# An antibody Fv against the DNA-binding protein H-NS

The starting design was an antibody Fv modelled against the DNA-binding protein H-NS from Alphaproteobacteria, or possibly one domain of it.

Target: MNLDKMNKAELLELQKKVGAAVKNYDDRIRAEAQNKLEAMAKEMGFSLADFTGGKKGKATSAAPKYVHPENPGKTWSGRGRQPQWFKDAIDSGKKPEDLAI

Starting design: VH: QVQLQESGPGLVKPSETLSLTCTVSGGSVSTYYWSWIRQPPGKGLEWIGYIYNKRRKNYNPSLKSRVTISVDTAKNQFSLNLNSVTAADTAVYYCARAAYLESLLGVYSFVLDVWGQGTPVTVSS VL: DIVMTQSPLSLPVTPGEPASMSCRSSQSLEDDDGNDKLDWYLQKPGQSPQLLIYLASSRFSGVSDRFSGSGSGTNFTLKISRVEAEDVGVYYCMQMSEWPGTFGPGTKVDIK

The two are predicted to dock like this:
Amino acid sequence: MNLDKMNKAELLELQKKVGAAVKNYDDRIRAEAQNKLEAMAKEMGFSLADFTGGKKGKATSAAPKYVHPENPGKTWSGRGRQPQWFKDAIDSGKKPEDLAI
Amino acid sequence: QVQLQESGPGLVKPSETLSLTCTVSGGSVSTYYWSWIRQPPGKGLEWIGYIYNKRRKNYNPSLKSRVTISVDTAKNQFSLNLNSVTAADTAVYYCARAAYLESLLGVYSFVLDVWGQGTPVTVSS
Amino acid sequence: DIVMTQSPLSLPVTPGEPASMSCRSSQSLEDDDGNDKLDWYLQKPGQSPQLLIYLASSRFSGVSDRFSGSGSGTNFTLKISRVEAEDVGVYYCMQMSEWPGTFGPGTKVDIK
């Protein structure tokens, strides 16, 4: 393929086609990875849904239910065992609503 | 897409206050955590502090007595004030959005996912 | 504060070849649920930092699968399977296990 012999309109159309091909590649690889993860989970007696409760790595305003008052990296969903930091905060006089995001 | 832009003076005299503003576009300053980070010339990064919804904030203990981060919802901006500056405060200052990312396994991580371009600040007589 | 160290501080690379760099923390970055609060950022020349990896091994949206993170506790690794010219820059690890979040000194990746 000789790019120097193509006019601008041909180059722009080629650029569009390459972009679409790249996107289709990413989508295929993503699907393949998901299938592998589902197979691994099934071997262990789970489904992938047992592990995924949300969005794939996309930043949102939505967040965990509770956040440590001094360290935003410490969070709690409100389900399962209470973290020690949550118990400590309640014992110090804070209310659950003070810890809610 | 959320975009962040720092603004403020590039030169500040010793003992004075450094004041920077970050303008948020494509989103609301009332949502997410908002942070300031700095990078002295030829050195690594230092997280200065953050603010969330005017009510949650924390500052790096190394700067805590000198730093204030505030939010102006009407202008969709957040700001940094650093008092009593010295030559050691010479750095590029970045504003950044901090947000929660949910992993494929449903685990939340707190990350700096959007950064401003950075604004150089020199402290000199 | 948790002290982060990185090795090597300078990493000359040849395009097409793999690269590997390490990050160590002064204490475990593992939370109560076993998740490591370790992120990797890349700062390309003249640019602001950009997130690459979070939770030690999770790739951020849009990051090439040539990048992979691994490790746990106090010892972490970032690998590039095939280095490209656009990978030049300084790679920082950062912990958010305890406030303040702290960055390592960086590994400068450059073409030799």

Numbering runs sequentially along each chain, and binder residues are marked VH or VL. No experiment stands behind these structures or outcomes; all are computed predictions.

The Fv sat mainly on a long target loop. VH Y33, Y50, Y100 and F110, with VL M96, gathered around target P72, while VH L101 and Y108 lay along the earlier part of that loop. VH Y52 and R56 reached the target's C-terminal end. Each variant was built on the best design so far, called the template.

## VH Y32→H and VL M96→L

VH Y32 had rested against target T60, and VL M96 against P72. Together, the edits appeared to boost predicted binding, and the variant became the template.

The pose shifted. VH H32 made no lasting contact, while VL L96 lay against target N71 and G73 and hydrogen-bonded to N71 through its backbone. The branched leucine may have fitted this turn better, although neither edit was tried alone.

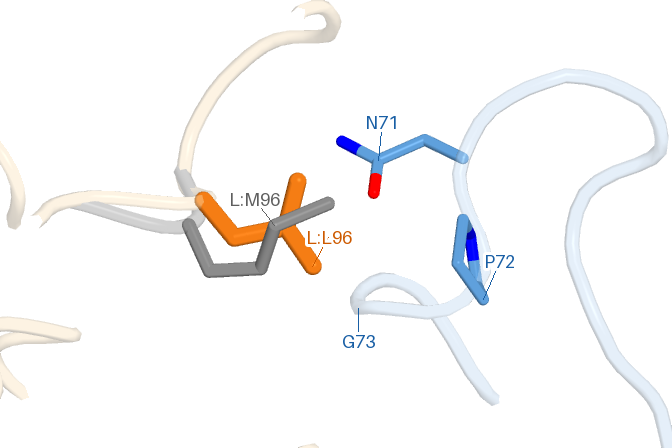
VL M96→L beside target N71, P72 and G73, with the old side chain gray, the new one orange and target residues blue. Here and below, any dashes link polar atoms that lie close in one sampled model; only those that persist from model to model count as bonds in the text.

## VH Y33→H and VH N58→R

VH Y33 had packed against target P72, and VH N58 had hydrogen-bonded to the backbone of E70. In the predictions, this variant fell far short of the template.

No reliable pose emerged. Histidine offers proline a smaller, more polar ring, and arginine may have been too long for asparagine's hydrogen bond.

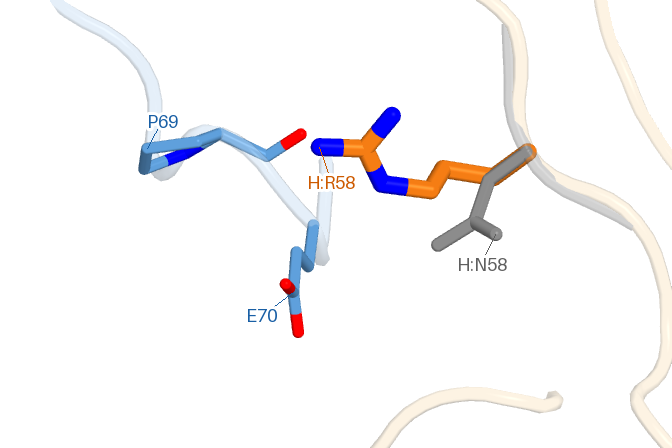
VH N58→R overlaid on the template's pose near target P69 and E70.

## VH Y100→L and VL E98→V

VH Y100 had touched target P64, P72, T75 and I101 and hydrogen-bonded to the P72 backbone. VL E98 had formed a salt bridge with target K74. Modelled binding after the edits was far worse than the template's.

The Fv could not be placed with confidence. Leucine lacks tyrosine's ring and hydroxyl, and valine cannot pair with lysine, so either loss could have mattered.

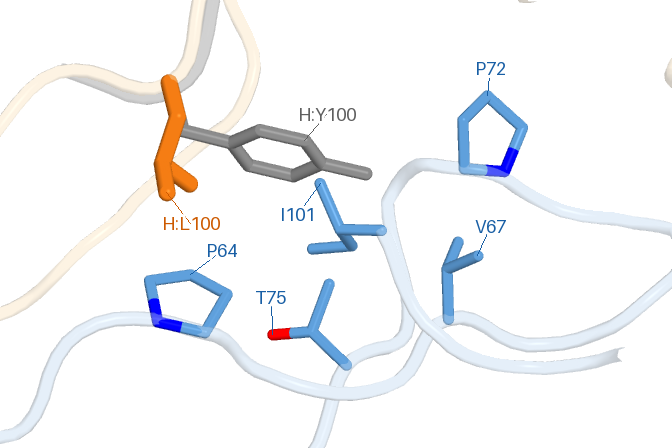
VH Y100→L overlaid on the template's pose among target P64, V67, P72, T75 and I101.

## VH R55→G and VH G106→L

VH R55 had grazed target E97 and A100, and VH G106 had brushed T60, S61 and A62. Relative to the template, the pair was predicted to disfavor complex formation.

VH G55 lost touch with the target, VH L106 only skimmed T60 and S61, and the shifted pose separated VH Y52 from I101. Removing a positive charge near an acidic residue may have hurt, as may stiffening a binder loop for little added contact.

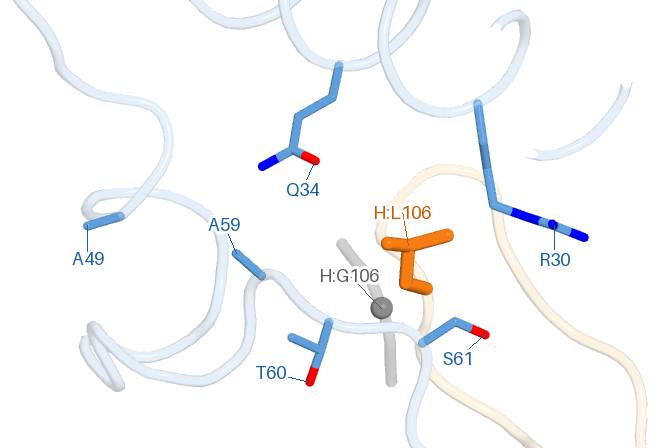
VH G106→L near target A59, T60 and S61.

## VH Y100→L and VH L104→D

Leucine again replaced the tyrosine that bridged target P64, P72, T75 and I101, this time alongside an edit to VH L104, which had no stable contact. The result was computed to be a much poorer binder.

Its placement was uncertain. Two similar outcomes sharing VH Y100→L cast suspicion on that edit, though the new aspartate could have contributed.

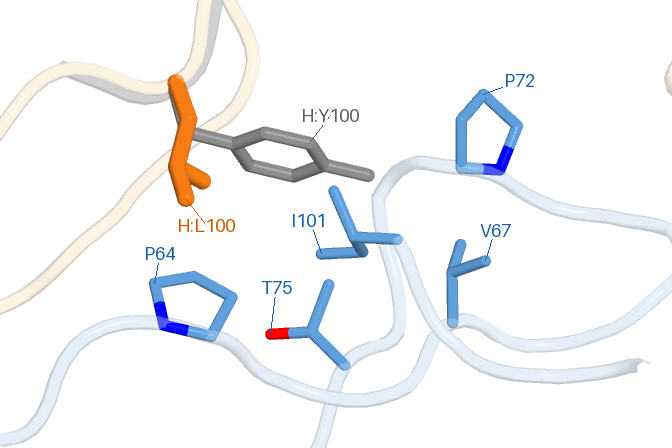
VH Y100→L overlaid on the template's pose beside target P64, P72 and I101.

## VH Y100→T and VL S97→E

VH Y100 had packed around target P72 and bonded to its backbone, while the backbone of VL S97 had bonded to N71. These edits appeared to compromise predicted binding.

No dependable pose was found. Threonine has a hydroxyl but is probably too short to stand in for tyrosine, and the glutamate's effect could not be separated.

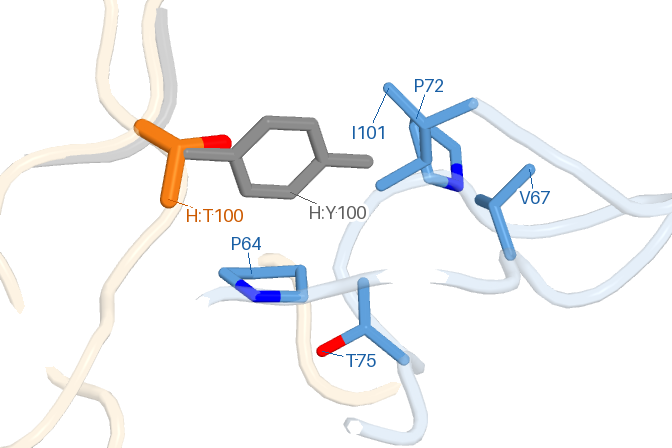
VH Y100→T overlaid on the template's pose near target P64, P72, T75 and I101.

## VH Y100→W and VH Y108→F

VH Y100 had spanned the target from P64 to I101, and VH Y108 had lain along A62, A63 and P64. The variant underperformed the template in the modelling.

VH F108 kept its contacts. VH W100 retained the hydrogen bond to target P72 and reached V67 but lost P64, and VH Y52 left I101 as the pose moved. The bulkier ring may have displaced the Fv, although the hydroxyl lost at VH 108 could also have counted.

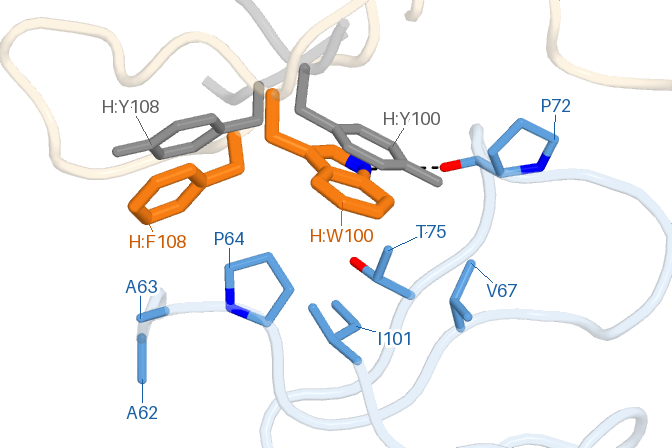
VH Y100→W and Y108→F beside target A62, A63, P64, V67 and P72.

## VH R56→E and VL S97→A

VH R56 had packed against target V67 and hydrogen-bonded to the backbones of D98 and A100. VL S97 had made its backbone bond to N71. Expected binding was worse than the template's.

The complex had no trustworthy pose. Glutamate cannot donate arginine's hydrogen bonds and was plausibly repelled by target E97 and D98, whereas alanine could in principle keep a backbone bond.

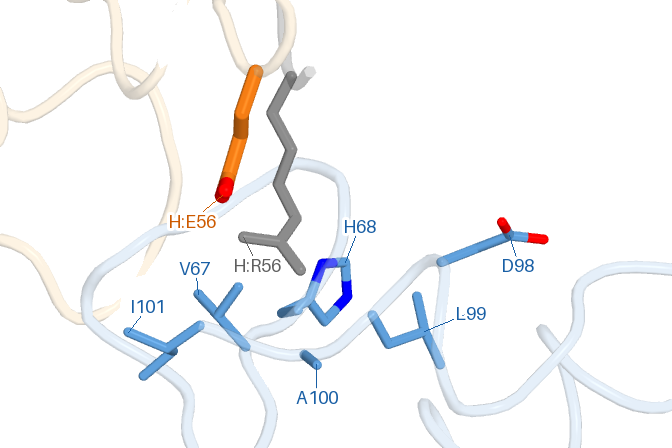
VH R56→E near target V67, D98, L99, A100 and I101.

## VH Y33→F and VH R56→F

VH Y33 had rested on target P72, and VH R56 had linked V67 with the C-terminal backbone. The edits were predicted to favor complex formation, and both entered the template.

In a shifted pose, VH F33 covered target V67, P72 and I101, while VH F56 covered V67, L99, A100 and I101. VH R55 gained a hydrogen bond to the E97 backbone. The two rings appeared to share a hydrophobic patch, whose burial may have outweighed the lost bonds of VH R56.

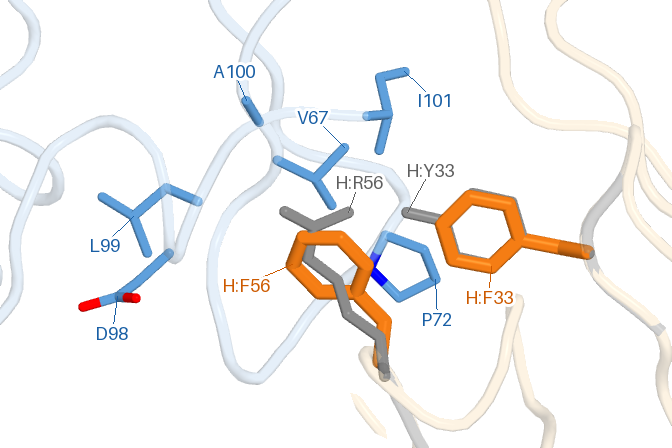
VH R56→F and Y33→F against target V67, P72, L99, A100 and I101.

## VL D36→E and VL S97→A

VL D36 had no persistent target contact, and VL S97 bonded to N71 through its backbone. The change was computed to be about neutral, and the template was kept.

VL E36 stayed clear of the target, and VL A97 preserved the bond. The serine hydroxyl thus seemed dispensable, which pointed to VH R56→E as the likelier cause of the earlier decline.

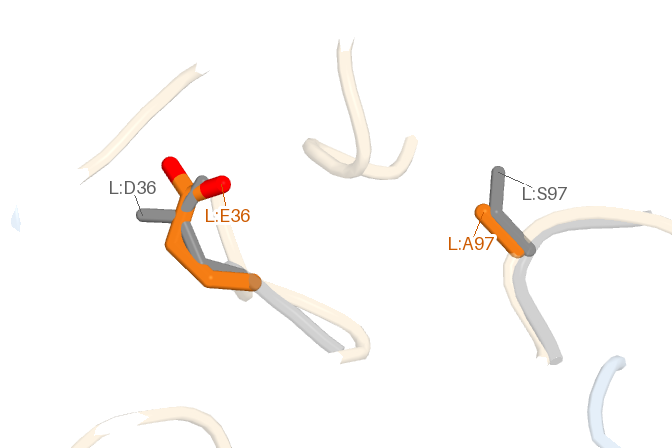
VL S97→A and D36→E, with no target residue close enough to be drawn.

## VH Y50→M and VH F56→M

VH Y50 had packed against target P72, and VH F56 against V67, L99, A100 and I101. The methionines appeared to weaken modelled binding.

VH M50 still met P72, but VH M56 reached only V67 and L99, and VH F33 lost I101. New contacts from VH N58 to the P69 backbone and from VH F110 to G73 evidently did not compensate. Flexible chains probably covered this surface less well than flat rings.

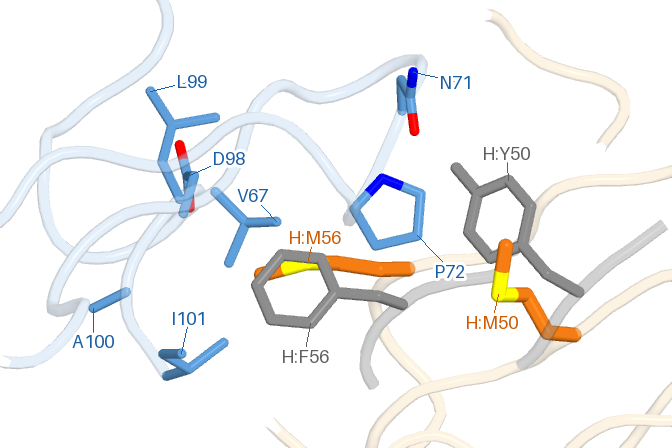
VH F56→M and Y50→M near target V67, P72, L99 and I101.

## VH Y100→F and VL D33→Y

In this template, VH Y100 touched target P64, T75 and I101 and bonded to the P72 backbone, while VL D33 made no regular contact. The variant's predicted standing was below the template's.

VH F100 kept the packing and added V67 but lost the hydrogen bond. Since VL Y33 also stayed off the target, the missing hydroxyl was the likelier explanation.

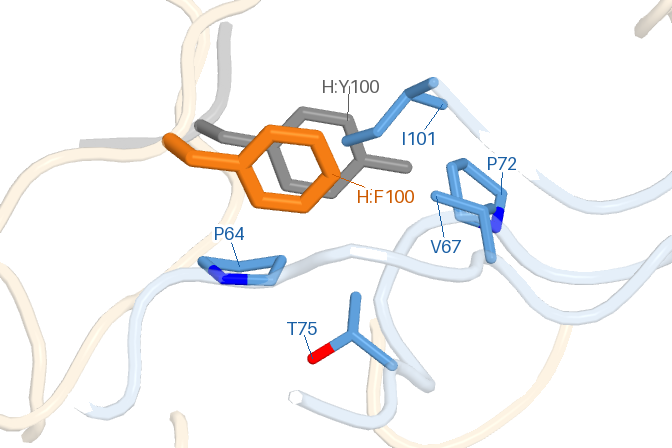
VH Y100→F among target P64, V67, P72, T75 and I101.

## VH F56→Y and VH Y108→D

VH F56 had covered target V67 and L99 through I101, and VH Y108 had covered A62 through P64. Predicted binding was far below that of the template.

No convincing pose remained. Aspartate put a small, charged group against alanines and proline, probably a poor match, though the added hydroxyl at VH 56 may have shared the cost.

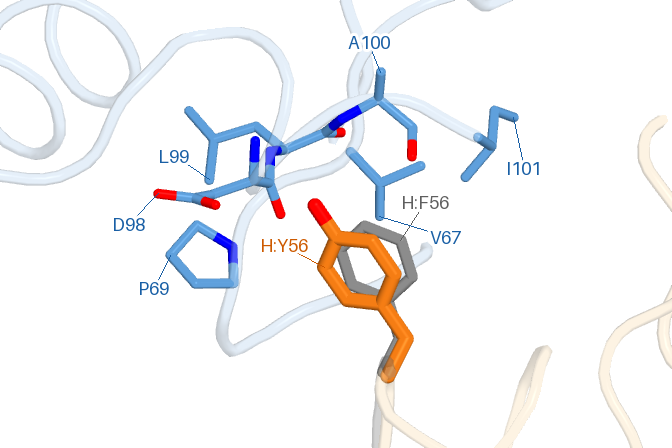
VH F56→Y overlaid on the template's pose near target V67, L99, A100 and I101.

## VH F56→Y and VL G34→A

The same replacement of the ring on target V67 and L99 through I101 was paired with an edit to VL G34, which had no steady partner. The edits were computed to disfavor complex formation.

VH Y56 gained P69 and hydrogen bonds to the backbones of D98, L99 and A100, but lost I101. The pose moved, and VH F33 lost both V67 and I101. VL A34 made no lasting contact. Satisfying the hydroxyl may have drawn the rings off their hydrophobic patch.

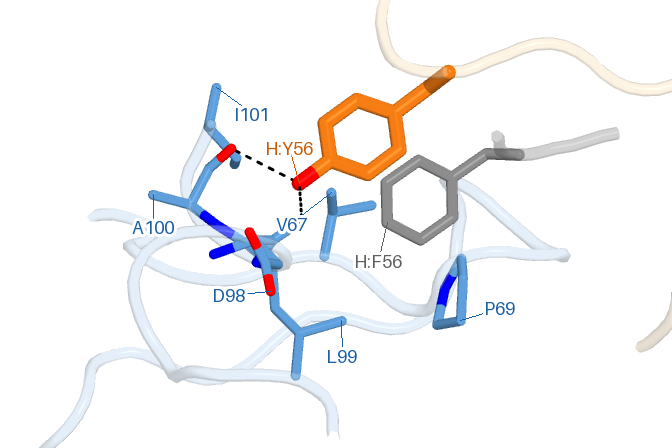
VH F56→Y beside target V67, P69, D98, L99 and A100.

## VH R55→K and VH Y108→W

VH R55 had hydrogen-bonded to the backbones of target E97 and A100, and VH Y108 had lain along A62, A63 and P64. The variant was predicted to be a better binder, and both edits were kept.

The pose shifted, with VH K55 retaining both bonds. VH W108 held the same packing and added a hydrogen bond to the A62 backbone. Its broad ring and NH donor plausibly suited this exposed stretch, although the lysine may also have helped.

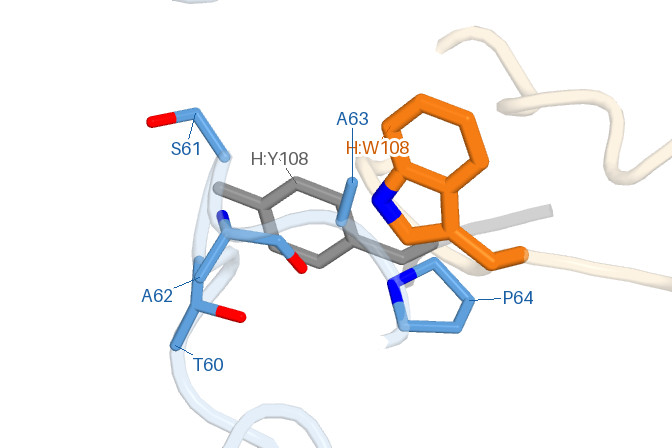
VH Y108→W alongside target S61, A62, A63 and P64.

## The resulting design

The best design carried VH Y32→H, Y33→F, R55→K, R56→F and Y108→W, with VL M96→L. Its predicted binding far surpassed that of the start, though confidence in its interface was only moderate.

Final design: VH: QVQLQESGPGLVKPSETLSLTCTVSGGSVSTHFWSWIRQPPGKGLEWIGYIYNKKFKNYNPSLKSRVTISVDTAKNQFSLNLNSVTAADTAVYYCARAAYLESLLGVWSFVLDVWGQGTPVTVSS VL: DIVMTQSPLSLPVTPGEPASMSCRSSQSLEDDDGNDKLDWYLQKPGQSPQLLIYLASSRFSGVSDRFSGSGSGTNFTLKISRVEAEDVGVYYCMQLSEWPGTFGPGTKVDIK

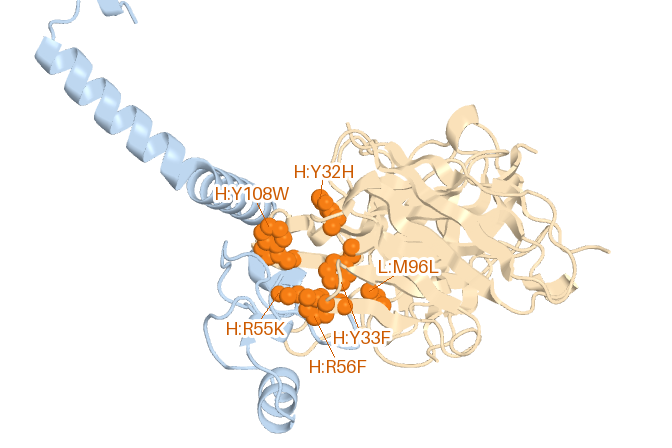
The whole final complex, with the target pale blue, the binder pale orange and the side chains that differ from the start as orange spheres.

## What the target wants from a binder

Because edits came in pairs, preferences at single positions remain inferences. The predictions favored aromatic rings around target P72, at VH 33, 50, 100 and 110. At VH 100 they favored tyrosine, which combined packing with a backbone hydrogen bond; every variant replacing it ranked lower.

The hydrophobic patch of target V67, L99, A100 and I101 was best served by phenylalanines at VH 33 and 56, with a positively charged donor at VH 55 reaching the nearby backbone. Target A62 through P64 suited a broad ring, tryptophan, at VH 108. The turn from E70 to G73 took hydrogen bonds from VH N58, VL K37 and the backbone of VL 96 and 97, with leucine packing at VL 96.

The predictions argued against acidic side chains at VH 56 or 108, against exchanging interface rings for small or flexible side chains, and against gaining hydrogen bonds at the expense of hydrophobic packing.